Mutating a nanobody against a carrier domain-containing protein

The target is a carrier domain-containing protein from Robinsoniella sp. RHS; the sequence used may be one domain of it.

Target, numbered from its first residue: MEGVIGMYERKEIYSIIRNILRTLFGDDYTECDFDSIGENDRIDDLFEVNSIMAIQIIVCFENEMEFELEDEDLTQETVTSLKNLAECYYQRKGNKELT

Starting nanobody, the first baseline, numbered straight through from its first residue: QVQLQESGGGLVQAGGSLRLSCAVSGILGSPFNLYWYRQAPGKQRELVAIILYSDGEFYADSAKGRFTISRDNTKNTVYLQMDNLKPEDTAVYYCNAYQNLEAYWGQGTQVTVSS

Predicted starting complex, target first:
């Protein structure tokens, strides 16, 4: 069934985001257990995430997913949690497949 | 195989300008995202500018209106033009890129802004 049209499972997306966070913040947050970050944990509570760091997280995510989000998604709100970023991906990916 | 080499740092008086360069090799002609970080003594590294492979530009609040990031794809070089420099801009500046979630860093270039 071609119903899996390049969409990742949520569990895989969370793993990818955790790896991005480890890559970007691991040197400064050496005691963080990145694998234990929950889907609703606020990323801006765990790490210092200003507006430009939010862009870096999103861009790293786009590269790993090989999928570009929209310009209006390039905000701190998009990366407040693993769940928020994953939902943004699903909404954009699903919209392209419906159109 | 990705290699980054910064240059262009130095000593400058407040209000002056510097242009940093980041020469990139090991990325075979493909577009790439590039990040400028800086680190002052005793402080964490901070991201100051991004240039996307699509040439989109983003800046930290501390850099907006004073710093300009740009790319010359024919030379595989990214620049950071720094104008109206202030003593708080004193730092080692690093360029950084990622390939397969692996970070590549240059060795850094010192920028010192005297008052």
């Amino acid at each position: 069934m071609e119903g899996v049209i390049g969409m990742y499972e949520r569990k895989e997306i969370y793993s990818i985001i955790r790896n991005i966070l480890r890559t970007l913040f691991g040197d400064d947050y050496t005691e963080c257990d990145f694998d234990s970050i929950g889907e609703n944990d606020r990323i801006d509570d765990l790490f210092e995430v200003n507006s430009i760091m939010a862009i870096q997280i999103i861009v790293c995510f786009e590269n790993e997913m090989e999928f570009e989000l929209e310009d209006e998604d390039l905000t701190q709100e998009t990366v407040t949690s693993l769940k928020n970023l994953a939902e943004c991906y699903y909404q954009r990916k699903g919209n392209k497949e419906l159109t | 195989q990705v290699q980054l080499q910064e240059s262009g740092g130095g000593l400058v008086q407040a209000g002056g300008s510097l242009r940093l360069s980041c020469a990139v090799s090991g990325i075979l002609g493909s577009p790439f995202n590039l990040y400028w970080y800086r680190q002052a003594p005793g402080k964490q590294r901070e991201l100051v500018a991004i240039i996307l492979y699509s040439d989109g530009e983003f800046y930290a609040d501390s850099a907006k209106g004073r710093f300009t990031i740009s790319r010359d794809n024919t030379k595989n070089t990214v620049y950071l033009q720094m104008d109206n420099l202030k003593p708080e801009d004193t730092a080692v500046y690093y360029c950084n890129a990622y390939q397969n979630l692996e970070a590549y860093w240059g060795q850094g270039t010192q920028v010192t802004v005297s008052s």

All structures and effects below were computed with a structure prediction model; none has been measured in an experiment.

1. Mutant N33S/L101K; the target binding was predicted to be greatly diminished, so the baseline stood. In the baseline, the binder's Leu101 (CDR3) packed against the target's Asn19, Ile20 and Glu64, and its backbone hydrogen-bonded to Thr23. Asn33 (CDR1) only grazed the target's Val59 and Asn63. The double mutant had no reliable predicted placement, so its new contacts could not be read. Putting a charged lysine in leucine's place beside Ile20 may have contributed.

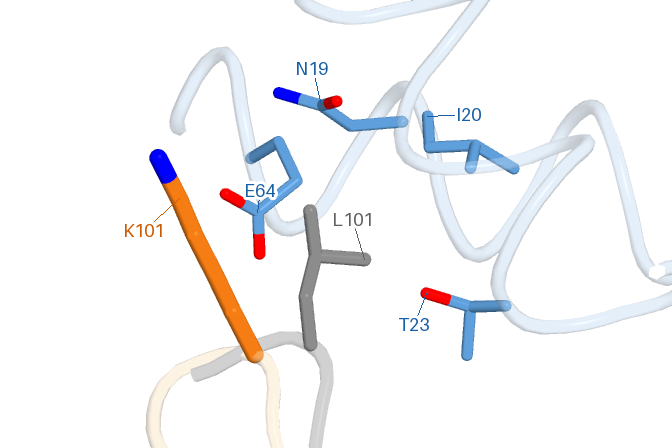
Close-up of L101K, with the old side chain in gray, the new one in orange and the target's Asn19, Ile20, Thr23 and Glu64 in blue; the variant is laid onto the earlier design's pose. Each close-up shows one of several predicted models, with close polar atoms joined by dashes; the text follows the consensus of the predictions, so the two can differ.

2. Predicted affinity class for I50A/Y59F: compromised, and the baseline was kept. Ile50 (CDR2) had packed on the target's Ile52, Ile55 and Gln56, whereas Ala50 only brushed Ile52. Tyr59, also in CDR2, touched Ile52 lightly, and Phe59 did the same. The binder's Asn96 gained a hydrogen bond to Gln56, but Phe58 lost Leu74 and Leu101 lost Ile20. The smaller alanine probably left part of the apolar surface uncovered.

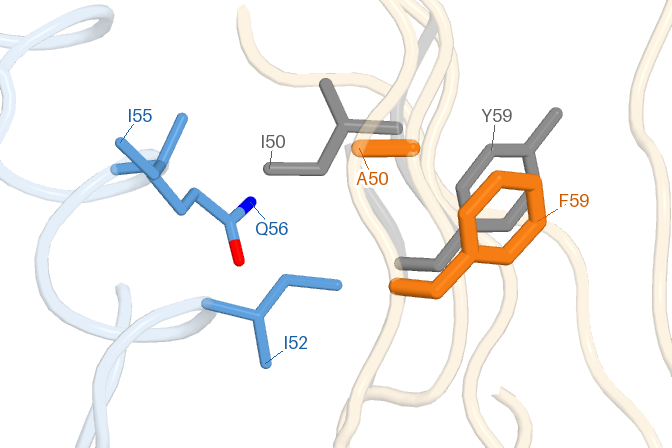
Close-up of I50A and Y59F with the target's Ile52, Ile55 and Gln56.

3. Taken as a pair, F58L/Y98L appeared to disfavor binding in the prediction, and the baseline did not change. Phe58 (CDR2) had packed on the target's Ile55 and Leu74; Leu58 kept only Ile55. Tyr98 (CDR3) had packed on Thr23 and Leu24; Leu98 kept only Thr23. Ile50 also lost its packing on Ile55. Both replacements gave up an aromatic ring, which may explain the reduced coverage.

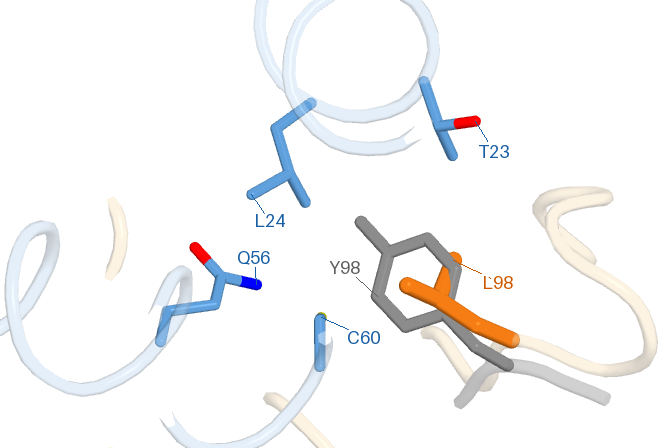
Close-up of Y98L with the target's Thr23, Leu24, Gln56 and Cys60.

4. Mutant N33S/N100K; the target binding was predicted to be greatly diminished, and the baseline was retained. Both baseline residues sat at the margins: Asn33 (CDR1) lightly met the target's Val59 and Asn63, and Asn100 (CDR3) lightly met Glu64. The model could not place the mutant with confidence. Lysine near Glu64 might have been expected to help by charge, so the old contacts do not explain the size of the drop.

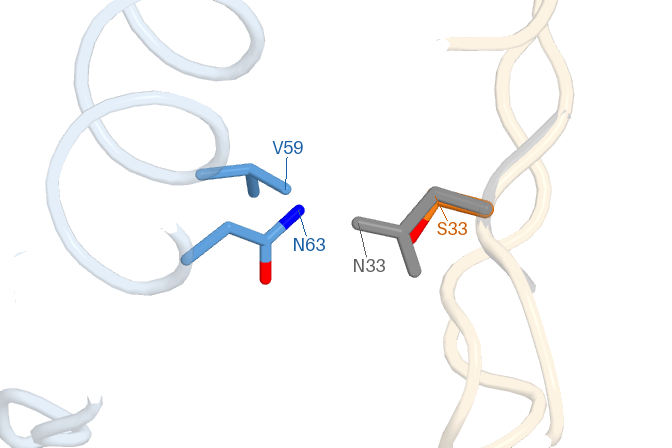
Close-up of N33S with the target's Val59 and Asn63, the variant laid onto the earlier design's pose.

5. Predicted affinity class for I50L/Y53H: compromised, with no change of baseline. Leu50 still packed on the target's Ile52 and Ile55 but lost Gln56. At position 53, also in CDR2, histidine kept the hydrogen bond to Glu68 that tyrosine had made. Leucine is as greasy as isoleucine but differently branched, so shape may have mattered here, although the two mutations were not separated.

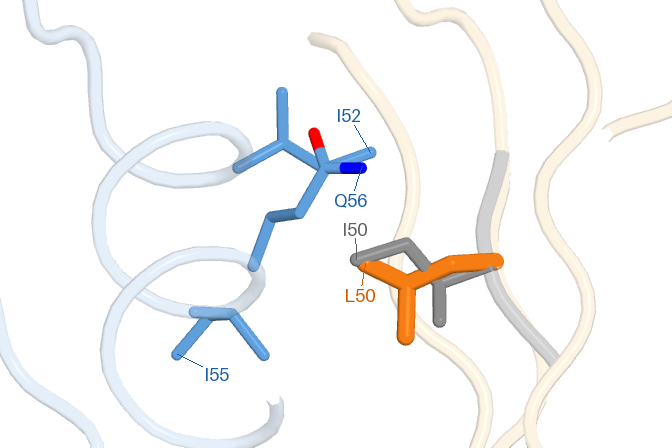
Close-up of I50L with the target's Ile52, Ile55 and Gln56.

6. Taken as a pair, I50L/Y59F appeared to disfavor binding strongly in the prediction, and the baseline held. Leu50 again kept the target's Ile52 and Ile55 and lost Gln56, while Phe59 brushed Ile52 much as Tyr59 had. Nearby, the binder's Phe58 no longer packed on Leu74. These modest contact losses fit the direction of the result but do not fully account for its size.

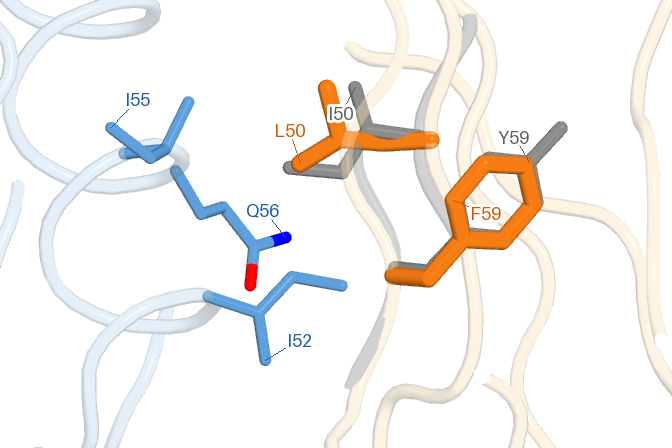
Close-up of I50L and Y59F with the target's Ile52, Ile55 and Gln56.

7. Mutant F58Y/L101R; the target binding was predicted to be greatly diminished, leaving the baseline in place. Phe58 had packed on the target's Ile55 and Leu74, and Leu101 on Asn19, Ile20 and Glu64. No trustworthy pose emerged for the mutant. Both mutations added polarity where the baseline had purely apolar side chains, a plausible reason for the drop, but the share of each is unknown.

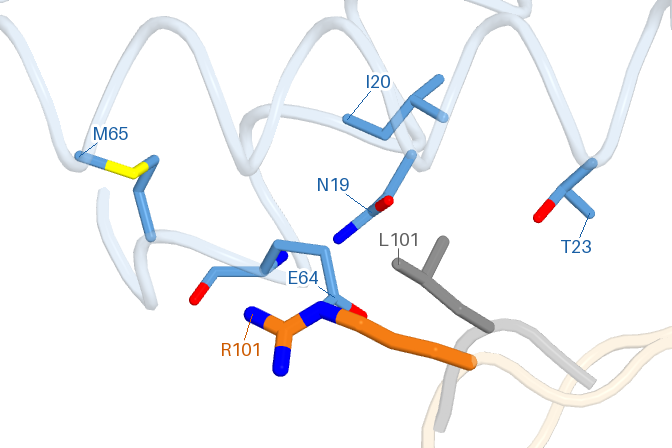
Close-up of L101R with the target's Asn19, Ile20, Thr23, Glu64 and Met65, the variant laid onto the earlier design's pose.

8. Predicted affinity class for Y35L/F58W: severely compromised, and the baseline remained. Tyr35 (CDR1) had packed on the target's Gln56, and Phe58 on Ile55 and Leu74. The mutant's placement was too uncertain to show what replaced those contacts. Tryptophan is larger than phenylalanine and may not have fitted the same space; the loss of the tyrosine ring at position 35 could equally have contributed.

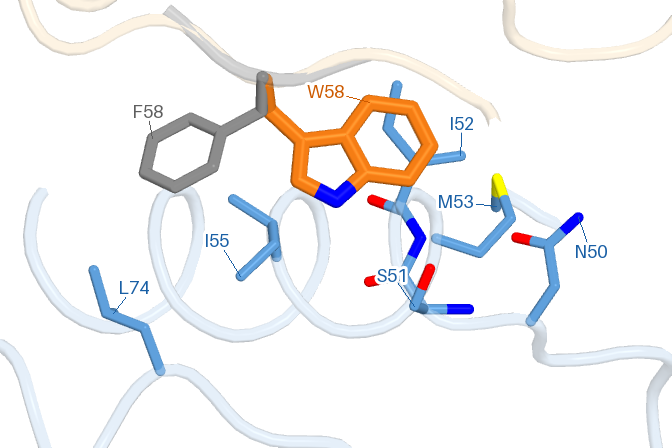
Close-up of F58W with the target's Asn50, Ser51, Ile52, Met53, Ile55 and Leu74, the variant laid onto the earlier design's pose.

9. Taken as a pair, N33K/Y98W appeared to disfavor binding strongly in the prediction, so the baseline was unchanged. Asn33 had only grazed the target's Val59 and Asn63, while Tyr98 had packed on Thr23 and Leu24. The model offered no dependable pose. Both new side chains were bulkier than the old ones, so crowding is a reasonable suspicion, though not one the contacts can confirm.

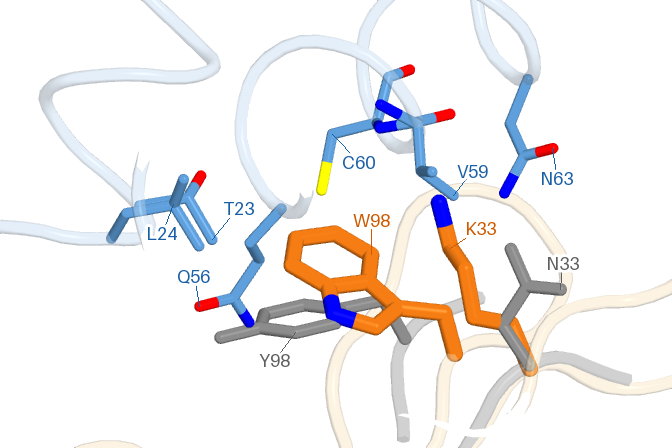
Close-up of Y98W and N33K with the target's Thr23, Leu24, Gln56, Val59, Cys60 and Asn63, the variant laid onto the earlier design's pose.

10. Mutant Y35R/I50P; the target binding was predicted to be greatly diminished, and the baseline stayed. Tyr35 and Ile50 both packed on the target's Gln56, and Ile50 also covered Ile52 and Ile55. With the mutant, the model settled on no firm placement. Arginine brought charge, and proline brought a rigid ring in place of a flexible apolar side chain; either could have disturbed this central patch.

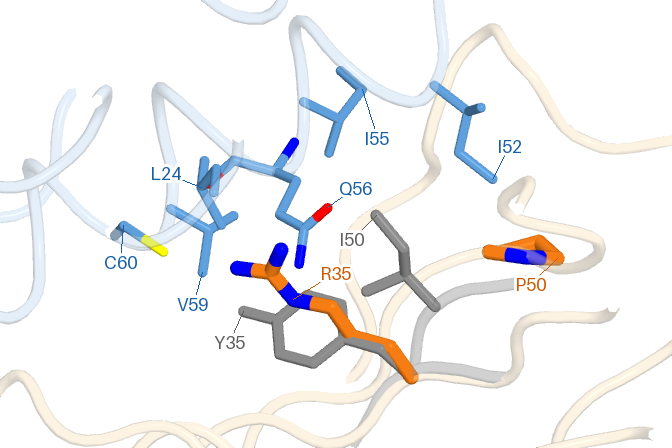
Close-up of Y35R and I50P with the target's Leu24, Ile52, Ile55, Gln56, Val59 and Cys60, the variant laid onto the earlier design's pose.

11. Predicted affinity class for L52F/Y59M: severely compromised, and the baseline carried on. Leu52 (CDR2) had packed on the target's Val59, and Tyr59 had lightly touched Ile52. The mutant's pose could not be trusted. Phenylalanine stayed apolar but was larger than leucine, so poor fit is one possible cause; the contribution of Met59 is unresolved.

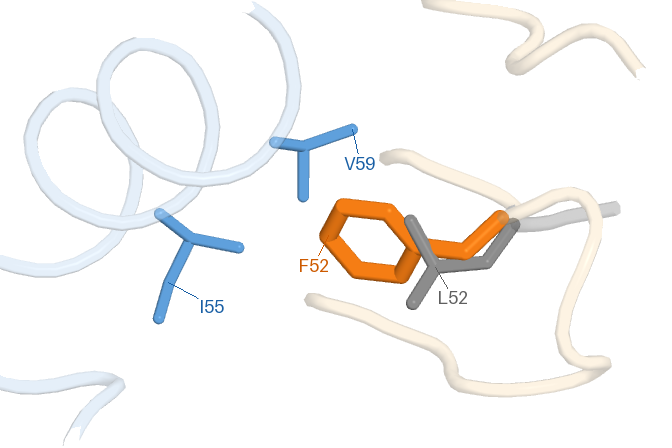
Close-up of L52F with the target's Ile55 and Val59, the variant laid onto the earlier design's pose.

12. Taken as a pair, G29S/Y53S appeared to be roughly binding-neutral in the prediction, and the baseline was not replaced. Position 29 (CDR1) had no steady contact with the target before or after. Ser53 lost the hydrogen bond that Tyr53 had made to the target's Glu68. That bond was therefore probably worth little in the prediction, unless G29S offset its loss.

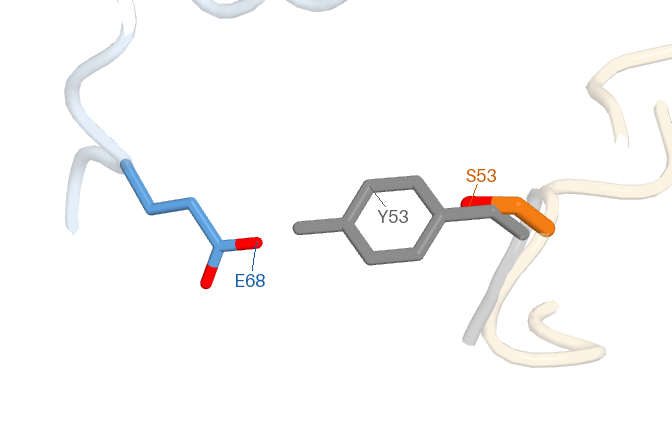
Close-up of Y53S with the target's Glu68.

13. Mutant I50Q/F58V; the target binding was predicted to be greatly diminished, and the baseline was kept. Ile50 had covered the target's Ile52, Ile55 and Gln56, and Phe58 had covered Ile55 and Leu74. The model gave the mutant no reliable pose. Glutamine is polar and valine is smaller than phenylalanine, so both changes probably weakened the fit to this apolar patch.

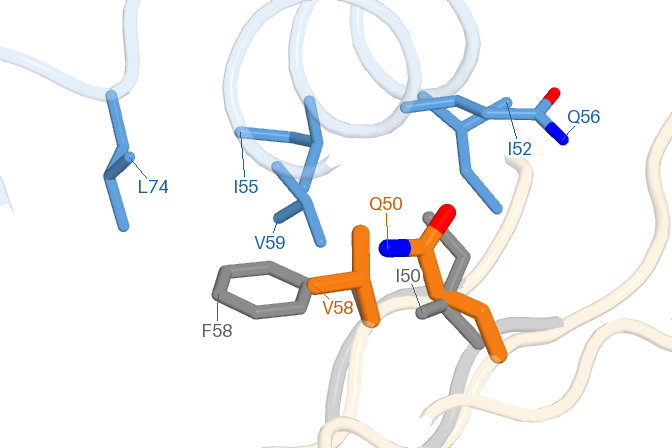
Close-up of I50Q and F58V with the target's Ile52, Ile55, Gln56, Val59 and Leu74, the variant laid onto the earlier design's pose.

14. Predicted affinity class for G56R/A103Q: improved, and this mutant became the new baseline. Neither Gly56 (CDR2) nor Ala103 (CDR3) had made steady contact with the target. Arg56 formed a salt bridge with Asp71, and the side chain of Gln103 hydrogen-bonded to the backbone of Thr23 and packed on that residue. Tyr98 also gained packing on Cys60. The new charge pairing and polar contact plausibly helped, but their shares were not isolated.

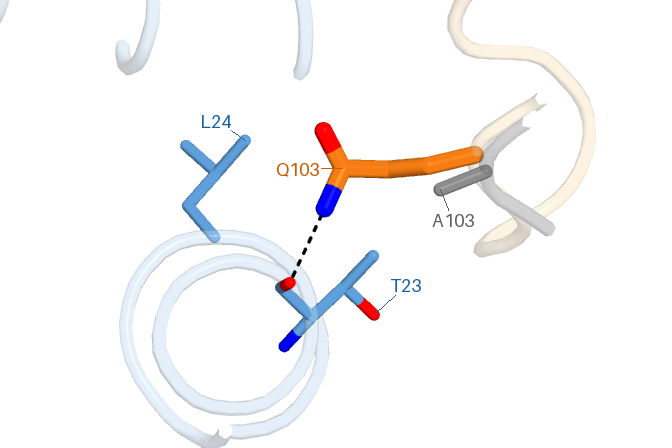
Close-up of A103Q with the target's Thr23 and Leu24.

15. Taken as a pair, N96R/Y98H appeared to disfavor binding strongly in the prediction, and the baseline from step 14 stood. Asn96 (CDR3) had lightly touched the target's Gln56, while Tyr98 had packed on Thr23, Leu24 and Cys60. The model did not commit to a pose. Histidine has a smaller ring than tyrosine and arginine added bulk and charge, so either could have upset the CDR3 contacts.

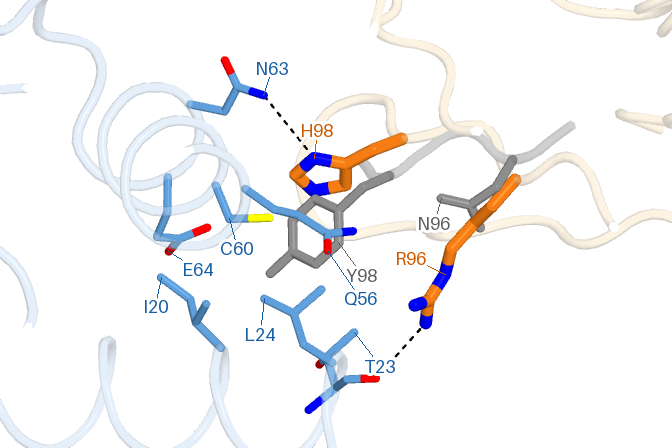
Close-up of Y98H and N96R with the target's Ile20, Thr23, Leu24, Gln56, Cys60, Asn63 and Glu64.

16. Mutant G29S/Y53K; the target binding was predicted to be enhanced, and the mutant became the baseline. Neither position had a steady target contact before or after, since Tyr53 had already lost its hold on Glu68 in the step 14 design. The contacts therefore do not explain the gain. Lysine's positive charge near the target's acidic Glu68 is a possible influence, but the pair was not split.

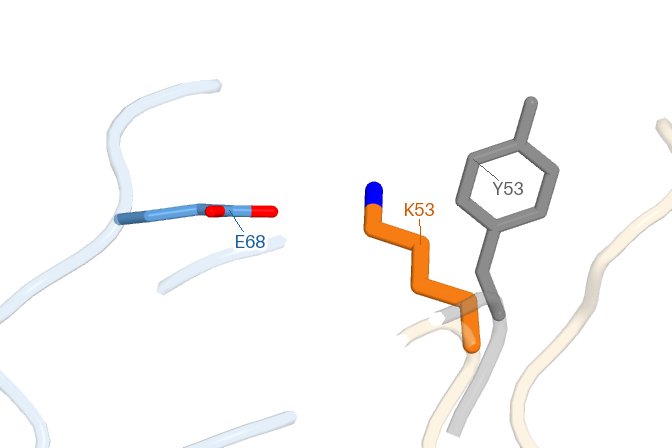
Close-up of Y53K with the target's Glu68.

17. Predicted affinity class for F58E/Y98H: severely compromised, with the step 16 baseline retained. Glu58 still packed on the target's Ile55, but His98 only grazed Val59, losing Tyr98's packing on Thr23, Leu24 and Cys60 and its hydrogen bond to Glu64. The whole pose shifted. The binder's Ser54 and Arg56 gained hydrogen bonds to Asp71, yet Tyr35 lost Gln56. A charged side chain in an apolar patch may have favored the shift.

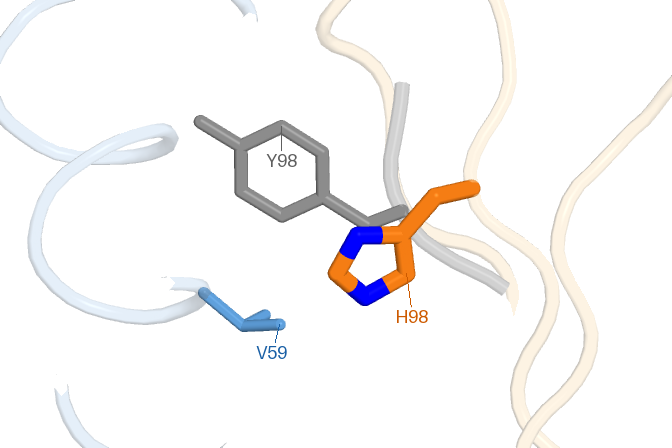
Close-up of Y98H with the target's Val59, the old binder laid onto the new pose.

18. Taken as a pair, N33A/E57T appeared to favor binding in the prediction, and it became the baseline. Ala33 still touched the target's Val59 lightly but no longer met Asn63. Position 57 (CDR2) had no steady contact either way. Tyr98 gained packing on Asn63 and lost it on Leu24. Removing the negative charge of Glu57 may have suited a target with acidic residues nearby, but the contacts leave the cause open.

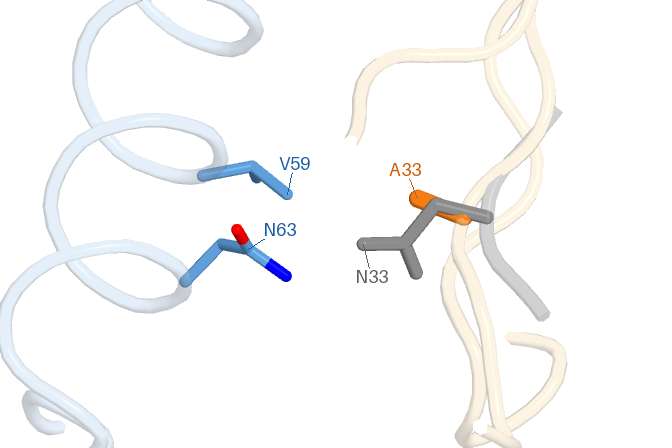
Close-up of N33A with the target's Val59 and Asn63.

19. Mutant Y59F/L101D; the target binding was predicted to be diminished, and the step 18 baseline was kept. Asp101 retained the backbone hydrogen bonds to the target's Thr23 and Glu64 but lost leucine's packing on Asn19, Ile20 and Glu64. Tyr98 lost its hydrogen bond to Glu64, and Gln103 lost its bond to Thr23. Phe59 still only brushed Ile52. Aspartate's negative charge close to Glu64 was probably unfavorable.

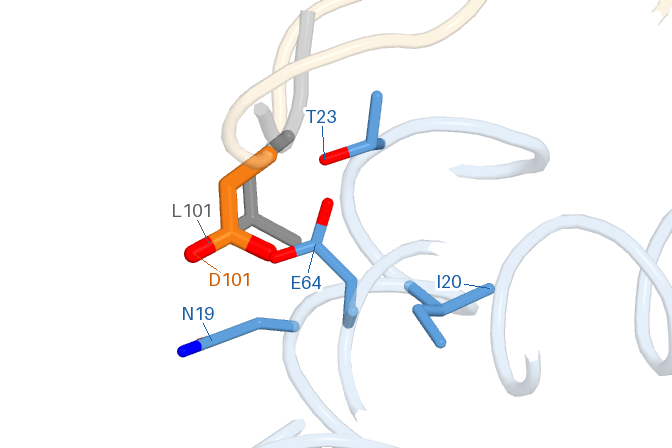
Close-up of L101D with the target's Asn19, Ile20, Thr23 and Glu64.

The best design was the one from step 18, predicted to bind far better than the start. It carried G29S, N33A, Y53K, G56R, E57T and A103Q.

Best design: QVQLQESGGGLVQAGGSLRLSCAVSGILSSPFALYWYRQAPGKQRELVAIILKSDRTFYADSAKGRFTISRDNTKNTVYLQMDNLKPEDTAVYYCNAYQNLEQYWGQGTQVTVSS

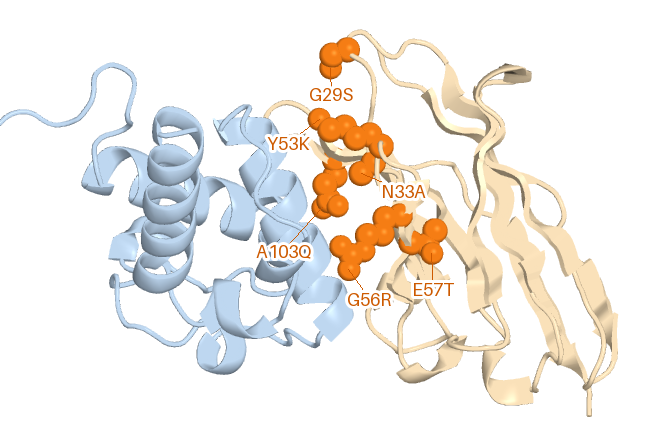
The whole final complex, with the target in pale blue, the binder in pale orange and the side chains that differ from the start shown as orange spheres.

What this target wants from a binder

The predictions favor an apolar core in CDR2. Ile50, Leu52 and Phe58 faced the target's Ile52, Ile55, Val59 and Leu74. Alanine, leucine, proline and glutamine at 50, phenylalanine at 52, and leucine, tyrosine, tryptophan, valine and glutamate at 58 all appeared in weaker pairs. Similar greasiness was not enough, so size and shape probably mattered too.

In CDR3, they favor tyrosine at 98, next to Thr23, Cys60, Asn63 and Glu64, and leucine at 101, against Asn19 and Ile20. Leucine, tryptophan and histidine at 98, and lysine, arginine and aspartate at 101, all belonged to losing pairs. Charge at 101 is best avoided. Tyr35, beside Gln56, also seems worth keeping.

Around this core, polar and positively charged side chains looked useful: arginine at 56 for Asp71, glutamine at 103 for the backbone of Thr23, and perhaps lysine at 53. At position 33, alanine appeared in a better pair, while serine and lysine appeared only in much weaker ones.

Nearly every lesson rests on paired mutations, so single mutants would be the natural test. Position 59 shows why: phenylalanine and methionine there occurred only in losing pairs, yet phenylalanine barely altered that residue's own contact, so its effect remains unresolved.